# Designing an antibody Fv against probable nicotinate-nucleotide adenylyltransferase

Target sequence: MTKRIGIFGGTFDPPHLMHLLIAEEALEACELDQVWFLPSYQPPHVQGKKAHTSAEQRAKMVQLAIESNDRFAVNFAEIERKGKSYTVDTFRELKEMYPDDHFYFILGADMVDDLPTWHQIEELCKLTSFIAFKRPGYPESHPDIADVRYIDMPKVDLSSSFLRERLKLGRSCRYFLSDAVINYIKERRLYED

Starting antibody, numbered sequentially along each chain: VH: QVQLQQSGPELVKPGASVKISCKASGYTFTQSVINWVKQRPGQGLEWIGRIVPENGVTNYSEKFKGKATLTADKSSSTAYMHLSSLTSVDSAVYFCARINVLLSISSALDYWGQGTSVTVSS VL: DILLTQSPAILSVSPGERVSLSCRASQSIENYLHWYQQRTNGSPRPLIKYATQLLSGIPSRFSGSGSGTDFTLNINSVESEDIADYFCQQTYQLPSTFGAGTKLELK

Co-folded model of the target and the binder:
């Protein structure tokens, strides 16, 4: 049976409400069967920036965040390979395993203008379609090489950085994070520095 | 505990066929790609092919096309390899082994069955 | 098909010695090289994935190095339980292939 599968890449440090809302809106608006969260091994694009938790801890938090939704899953390929990992490599493997399924890469509107610069973007566009979630301050871009469908999101200014500061200060993150993620953070004493 | 339990030894005549089973337990069967590997006595390992149980997609080494047929039964969590038209060169131990699909398909084979000995004798 | 050449075919050692096993690919396979151990009458078990990553539960005396075409499995101080056959495998492209193996034996 052919499936329509969204692939949602990110650092997820920690995974939070807006990540779950983006995935759910992609399911509904684009009629996807599933969304697979794809935690990165290292944070993208920022020299000197590093995640506050290990890749394994971030993947575990995503698993906890999505465990009540059987239409969400976690894919560990980028974490397992380590080192350099390009999006096109992930999609080649996915099409090798699931040649009849259709893949949709989910990204923020802020990343769409950069698509033409991605490694082997021409091949990537043959392997996946693109879903962009709208962000305040970023106009809808439609680069010639990629078919990008935009989805609307509730306008909530929530970021992992905001939540990491709340956790450092010992403030409540209830309703920003799932209870399972909060409990994991407490048990492992994450974000206390 | 992840386990791959293979069917028992086969002693068969030339020209016969055998079907080897590989029953998975301790994990969700469709979250794997099942690979099959041949080992003749005193020799190395030969990759035969693989199957994705979720959708039945297979890949074979060219050497084993027409010799091996891979199938999977999701309801019994069992992968199968059918070997046809057996000759003495088919006498070997045959292993099933898996890759977790939540990892890269290019990862190592993390769990192996115990092996099934096939002996072809006249 | 990508040919993997392992050398030596047989390596005789005493306990405590440091050994290096070679696997050479006929073309670049980047880091898509995995190492397996197979004891007599046993199934193969993975030791190293992606050339250098030690699997959980494998003793730290094992290590892997290399990329491209030349790969090495090292055993820092051989123990009697390390007596086995060792195989490399590439997963860079189909068909996946194995080396012919190195037999590690006691002197």
């Amino acid at each position: 049976m052919t499936k329509r599968i969204g692939i949602f890449g990110g650092t997820f440090d920690p995974p939070h409400l807006m990540h779950l809302l983006i995935a759910e809106e992609a399911l509904e608006a684009c009629e996807l069967d599933q969304v697979w969260f794809l935690p990165s091994y290292q944070p993208p694009h920022v020299q000197g920036k590093k995640a506050h938790t290990s890749a394994e801890q971030r993947a575990k938090m995503v698993q906890l965040a999505i465990e009540s939704n059987d239409r969400f899953a976690v894919n560990f390929a980028e974490i397992e390979r380590k080192g350099k990992s390009y999006t096109v490599d992930t999609f080649r493997e996915l099409k090798e395993m699931y040649p009849d399924d259709h893949f949709y890469f989910i990204l923020g509107a802020d990343m769409v203008d950069d698509l033409p610069t991605w490694h082997q973007i021409e091949e990537l566009c043959k392997l996946t379609s693109f879903i962009a979630f709208k962000r305040p301050g970023y106009p809808e871009s439609h680069p010639d090489i990629a078919d990008v469908r935009y989805i609307d999101m509730p306008k909530v200014d929530l970021s992992s950085s905001f939540l990491r500061e709340r956790l450092k200060l010992g403030r409540s993150c209830r309703y920003f994070l799932s209870d399972a993620v909060i409990n994991y953070i407490k048990e492992r004493r994450l974000y206390e520095d | 505990q992840v386990q791959l339990q293979q069917s028992g030894p086969e002693l068969v005549k030339p020209g016969a066929s055998v079907k080897i089973s590989c029953k998975a337990s301790g994990y969700t069967f469709t979250q794997s790609v099942i690979n099959w590997v041949k080992q003749r006595p005193g020799q190395g390992l030969e990759w035969i092919g693989r199957i994705v149980p979720e959708n039945g997609v297979t890949n074979y080494s060219e050497k084993f096309k027409g010799k091996a047929t891979l199938t999977a039964d999701k309801s019994s969590s069992t992968a199968y390899m059918h070997l046809s038209s057996l000759t003495s060169v088919d006498s070997a131990v045959y292993f099933c082994a898996r890759i977790n699909v939540l990892l890269s398909i290019s990862s190592a084979l993390d769990y192996w069955g115990q092996g099934t000995s096939v002996t072809v004798s006249s | 098909d990508i040919l993997l050449t392992q050398s030596p075919a047989i390596l005789s050692v005493s306990p405590g010695e440091r050994v290096s096993l070679s696997c050479r690919a006929s073309q670049s396979i980047e880091n898509y090289l995995h190492w397996y151990q197979q004891r007599t009458n046993g199934s193969p078990r993975p030791l190293i994935k992606y050339a250098t990553q030690l699997l959980s539960g494998i003793p730290s005396r094992f290590s892997g190095s290399g990329s491209g075409t030349d790969f090495t499995l090292n055993i820092n101080s051989v123990e009697s339980e390390d007596i086995a056959d060792y195989f490399c495998q590439q997963t860079y492209q189909l068909p996946s292939t194995f080396g012919a193996g190195t037999k590690l034996e006691l002197k």

All structures and outcomes described here are model predictions, and none comes from an experiment.

## The heavy-chain loops

Round 1. What happens with heavy L102D + S104N, both in CDR-H3?

Result: Predicted binding is greatly reduced. Originally, heavy L102 rests against target F76, with a hydrogen bond joining their backbones, while heavy S104 touches target A77 and hydrogen-bonds to E80 and E93. The variant cannot be placed reliably, so its contacts are unknown.

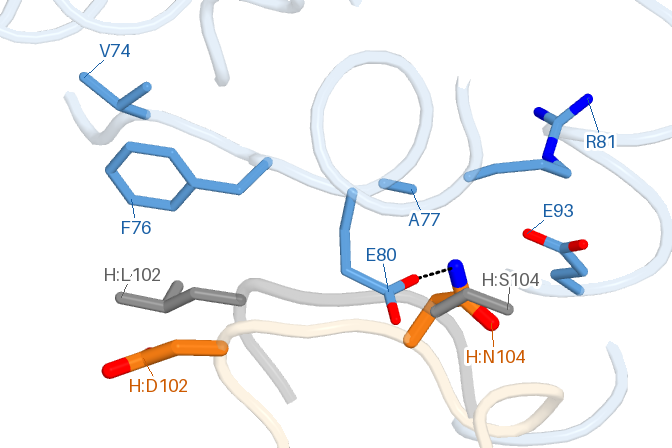
Heavy L102D + S104N, with old side chains in gray, new ones in orange and target residues, including F76, A77, E80 and E93, in blue. Dashes in these pictures mark polar contacts in a single prediction; the description keeps to bonds found in a majority of the models.

Round 2. How does the design respond to heavy R50I + I105L, in CDR-H2 and CDR-H3?

Result: Predicted affinity decreases. Heavy R50 forms a salt bridge with target E96, whereas isoleucine finds no lasting partner. Heavy L105 keeps the contacts with target E93 and M97, adding one with L94 and a backbone hydrogen bond to E93. The lost charge pair therefore seems the likelier cause.

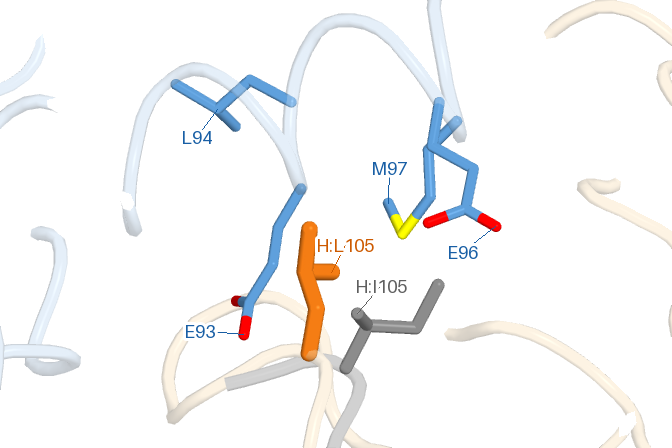
Heavy I105L beside target E93, L94, E96 and M97.

Round 3. What does heavy V52T + L102G do in the same loops?

Result: The pair is predicted to be harmful. Heavy 52 only grazes target M97 and Y98 as either residue. Heavy G102 makes backbone hydrogen bonds with target F76 and A77 but has no side chain to lay against F76. This suggests that backbone bonding cannot replace hydrophobic contact here.

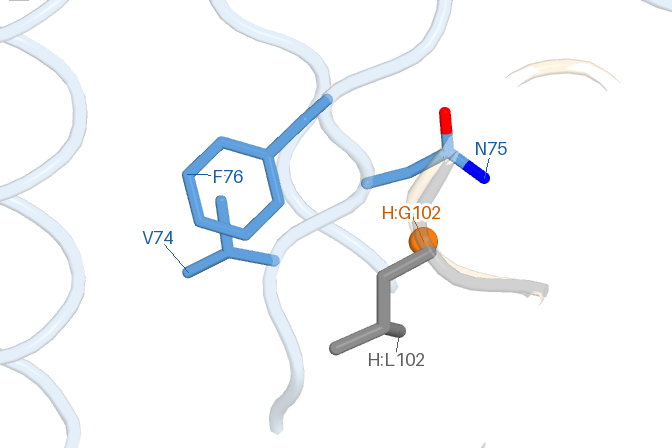
Heavy L102G near target V74, N75 and F76.

Round 4. What follows from the larger side chains of heavy V52L + V101W?

Result: Predicted affinity decreases sharply. Heavy V101, in CDR-H3, sits against target M97, which heavy V52 also brushes. No dependable structure emerges for the variant, so crowding around that methionine is only a possible explanation.

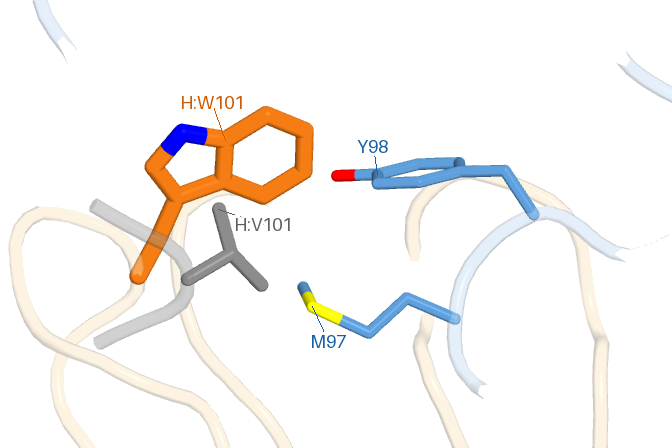
Heavy V101W with target M97 and Y98.

## CDR-H3 and the light-chain loops

Round 5. How does heavy I105W + light L94Q fare?

Result: The predicted effect is strongly negative. Heavy I105 lies against target E93 and M97, while light L94, in CDR-L3, hardly reaches target E96. Tryptophan may be too bulky for the isoleucine's space, but the new complex is too uncertain to show this.

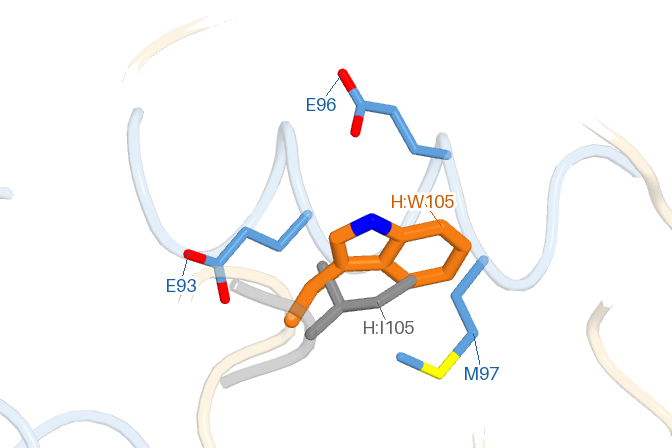
Heavy I105W next to target E93, E96 and M97.

Round 6. What about heavy I105L + light Y50S?

Result: Predicted binding is much reduced, and the antibody's position becomes unclear. Light Y50, in CDR-L2, covers target E80 and R81 and hydrogen-bonds to E80. Since heavy L105 preserves its contacts with target E93 and M97 in round 2, losing the light-chain ring is the more plausible cause.

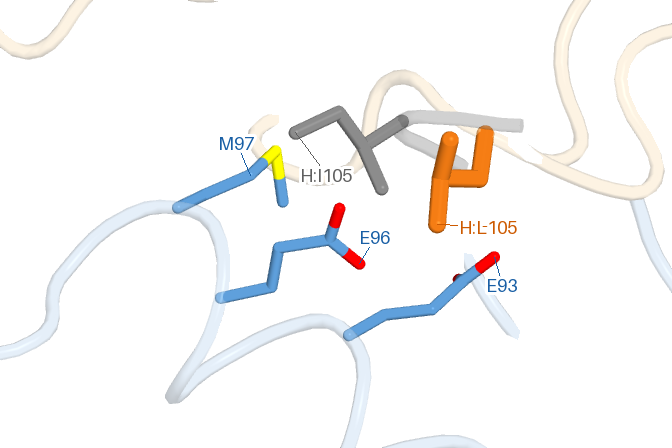
Heavy I105L with target E93, E96 and M97.

Round 7. Still working from the starting design, what does heavy L102Y + light Y50F do?

Result: Predicted binding is greatly improved, making this the best design so far. Heavy Y102 retains the backbone bond to target F76, while its side-chain contact moves from F76 to W36 and A73, hydrophobic partners that suit a ring. Light F50 gives up the hydrogen bond but still covers target E80 and R81, so the hydroxyl appears dispensable. Both changes carry forward, their separate contributions unknown.

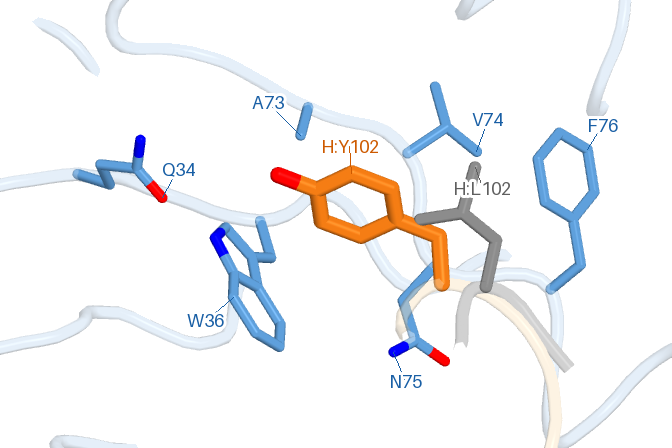
Heavy L102Y among target residues including W36, A73, V74 and F76.

Round 8. What is the effect of heavy S104G + S107P, in CDR-H3?

Result: This is predicted to be very harmful. Heavy S104 hydrogen-bonds to target E93 and, through its backbone, to E80, which also accepts a bond from heavy S107. The variant has no trustworthy placement. Glycine and proline remove both hydroxyls and may also reshape the loop.

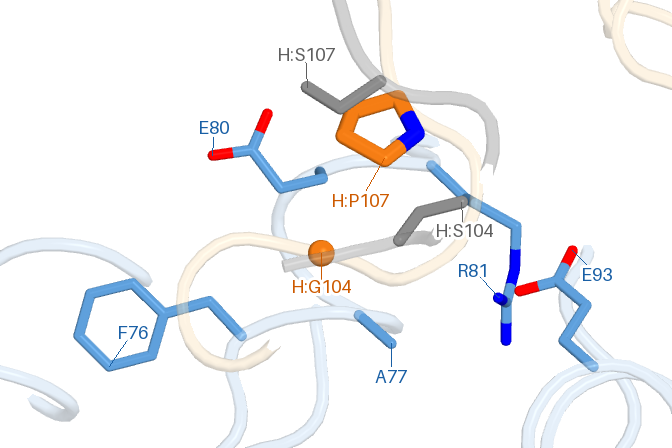
Heavy S104G + S107P near target A77, E80 and E93.

Round 9. Where does heavy L103F + light N31E lead?

Result: Predicted affinity increases, and both changes are kept. Heavy F103 contacts target F76 and E80, as the leucine does. In CDR-L1, light N31 hydrogen-bonds to the backbone of target R81, whereas light E31 forms a salt bridge with that arginine. Light Y32 also gains a hydrogen bond to it. Charge pairing probably helps, though the larger ring at heavy 103 may contribute.

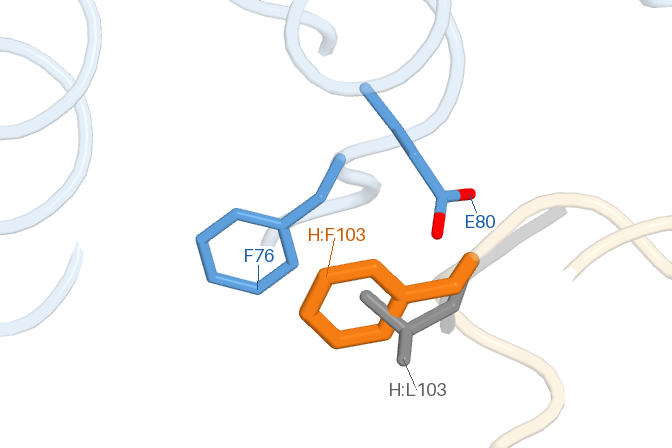
Heavy L103F beside target F76 and E80.

Round 10. What comes of heavy S106R + light Y32F?

Result: The predicted effect is positive, and both join the best design so far. Heavy S106 only skims target E93, but the longer, positively charged arginine reaches target E96 and forms a salt bridge. Light F32 loses the hydrogen bond to target R81 while staying against it. The added bridge is a reasonable explanation, although neither change is tested alone.

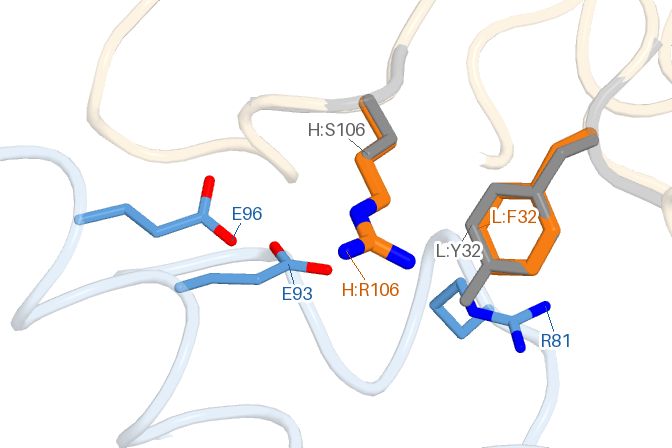
Heavy S106R + light Y32F with target R81, E93 and E96.

## The heavy loops and the light-chain contacts at target E80 and R81

Round 11. How does heavy N55T + light E31P affect the design?

Result: Predicted affinity decreases steeply. In CDR-H2, heavy T55 preserves the asparagine's hydrogen bond to the backbone of target M97 and adds contact with Y98. Light P31, however, loses the salt bridge to target R81 and makes no persistent contact. That loss, perhaps with proline's constraint on the loop, likely accounts for the drop.

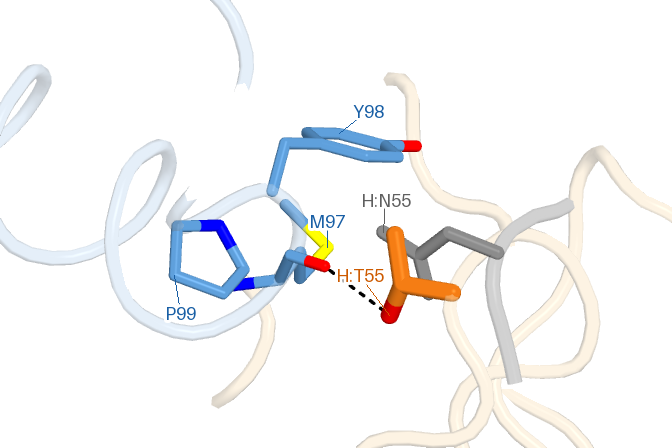
Heavy N55T near target M97, Y98 and P99.

Round 12. What happens when heavy Y102L + light F32Y brings back two starting residues?

Result: Predicted binding is reduced. Heavy L102 keeps the backbone bond to target F76 but trades contact with W36, A73 and V74 for contact with F76. Heavy I105 also loses its backbone bond to target E93. Light Y32 regains its hydrogen bond to target R81, apparently without compensating. Together with round 7, this points toward tyrosine at heavy 102.

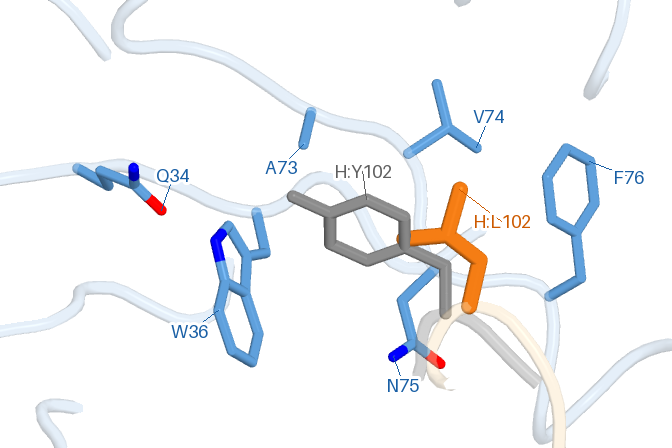
Heavy Y102L among target residues including W36, A73, V74 and F76.

Round 13. How does heavy E54Y + light F50Q turn out?

Result: The predicted effect is severely negative, with no reliable arrangement of the complex. Heavy E54, in CDR-H2, forms a salt bridge with target K3 and leans on Y98, while light F50 covers target E80 and R81. Removing the charge, the ring or both could be responsible.

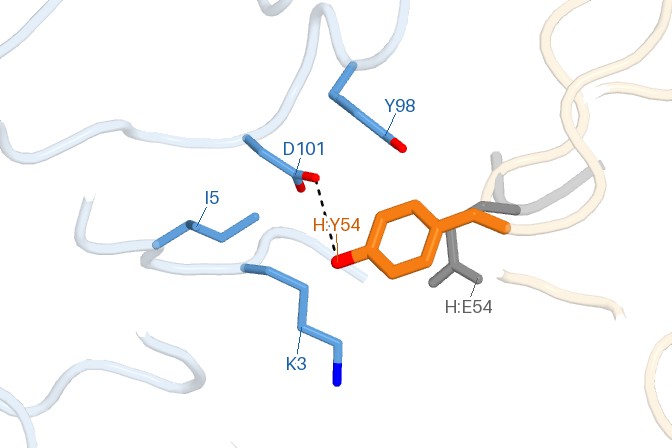
Heavy E54Y with target K3, I5, Y98 and D101.

Round 14. What does heavy R106Y + light K49N do?

Result: Predicted binding is substantially reduced. Heavy Y106 touches target E93 and replaces the salt bridge to E96 with a hydrogen bond. In the framework, light K49 lies along target E80 and pairs with its charge, whereas asparagine offers only a hydrogen bond. Although heavy V101 gains contact with target Y98, the outcome suggests that neutral partners serve these glutamates less well.

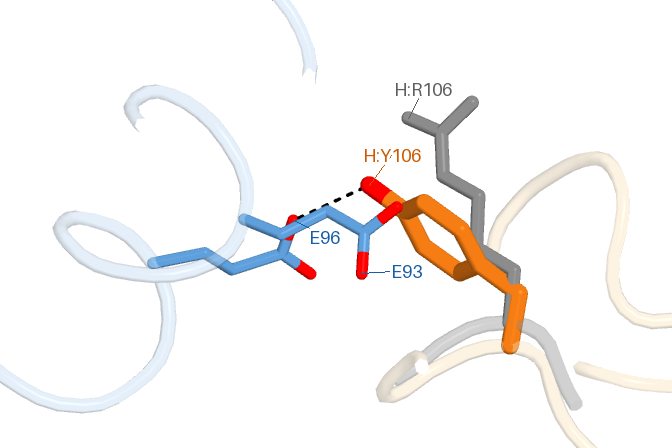
Heavy R106Y beside target E93 and E96.

## The whole interface

The best design overall comes from round 10. It carries heavy L102Y + L103F + S106R and light N31E + Y32F + Y50F. Its predicted binding is greatly improved over the start, and its interface is modelled with confidence.

Final sequence: VH: QVQLQQSGPELVKPGASVKISCKASGYTFTQSVINWVKQRPGQGLEWIGRIVPENGVTNYSEKFKGKATLTADKSSSTAYMHLSSLTSVDSAVYFCARINVYFSIRSALDYWGQGTSVTVSS VL: DILLTQSPAILSVSPGERVSLSCRASQSIEEFLHWYQQRTNGSPRPLIKFATQLLSGIPSRFSGSGSGTDFTLNINSVESEDIADYFCQQTYQLPSTFGAGTKLELK

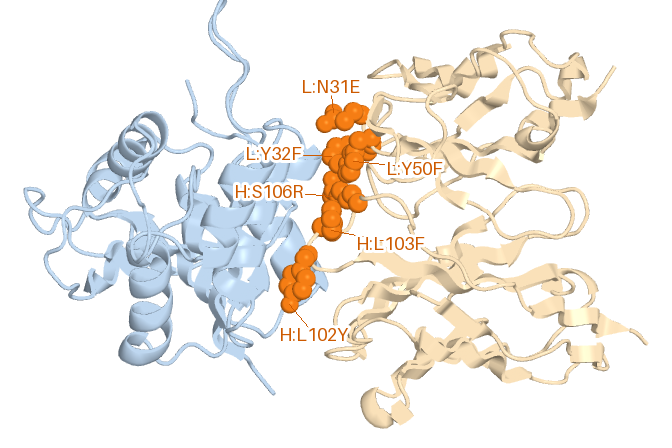
The final complex, with the target pale blue, the antibody pale orange and side chains that differ from the start as orange spheres.

What does this target want from a binder? Because the changes come in pairs, preferences at single positions remain inferences. The predictions favor aromatic rings in CDR-H3: heavy Y102 against target W36, A73 and V74, with its backbone bonded to F76, and heavy F103 against target F76 and E80. They also favor rings at light 50, over target E80 and R81, and light 32, against R81, neither apparently needing a hydroxyl.

Around these rings, the predictions favor complementary charges: heavy R50 and R106 for target E96, light K49 for target E80, light E31 for target R81, and heavy E54 for target K3. The favored design also keeps modest hydrophobic residues at heavy 52, 101 and 105 around target M97, and small hydrogen-bonding serines at heavy 104 and 107. The predictions argue against neutralizing the salt bridges, shrinking heavy 102 or light 50, placing tryptophan beside target M97, and introducing glycine or proline at the loop contacts tested.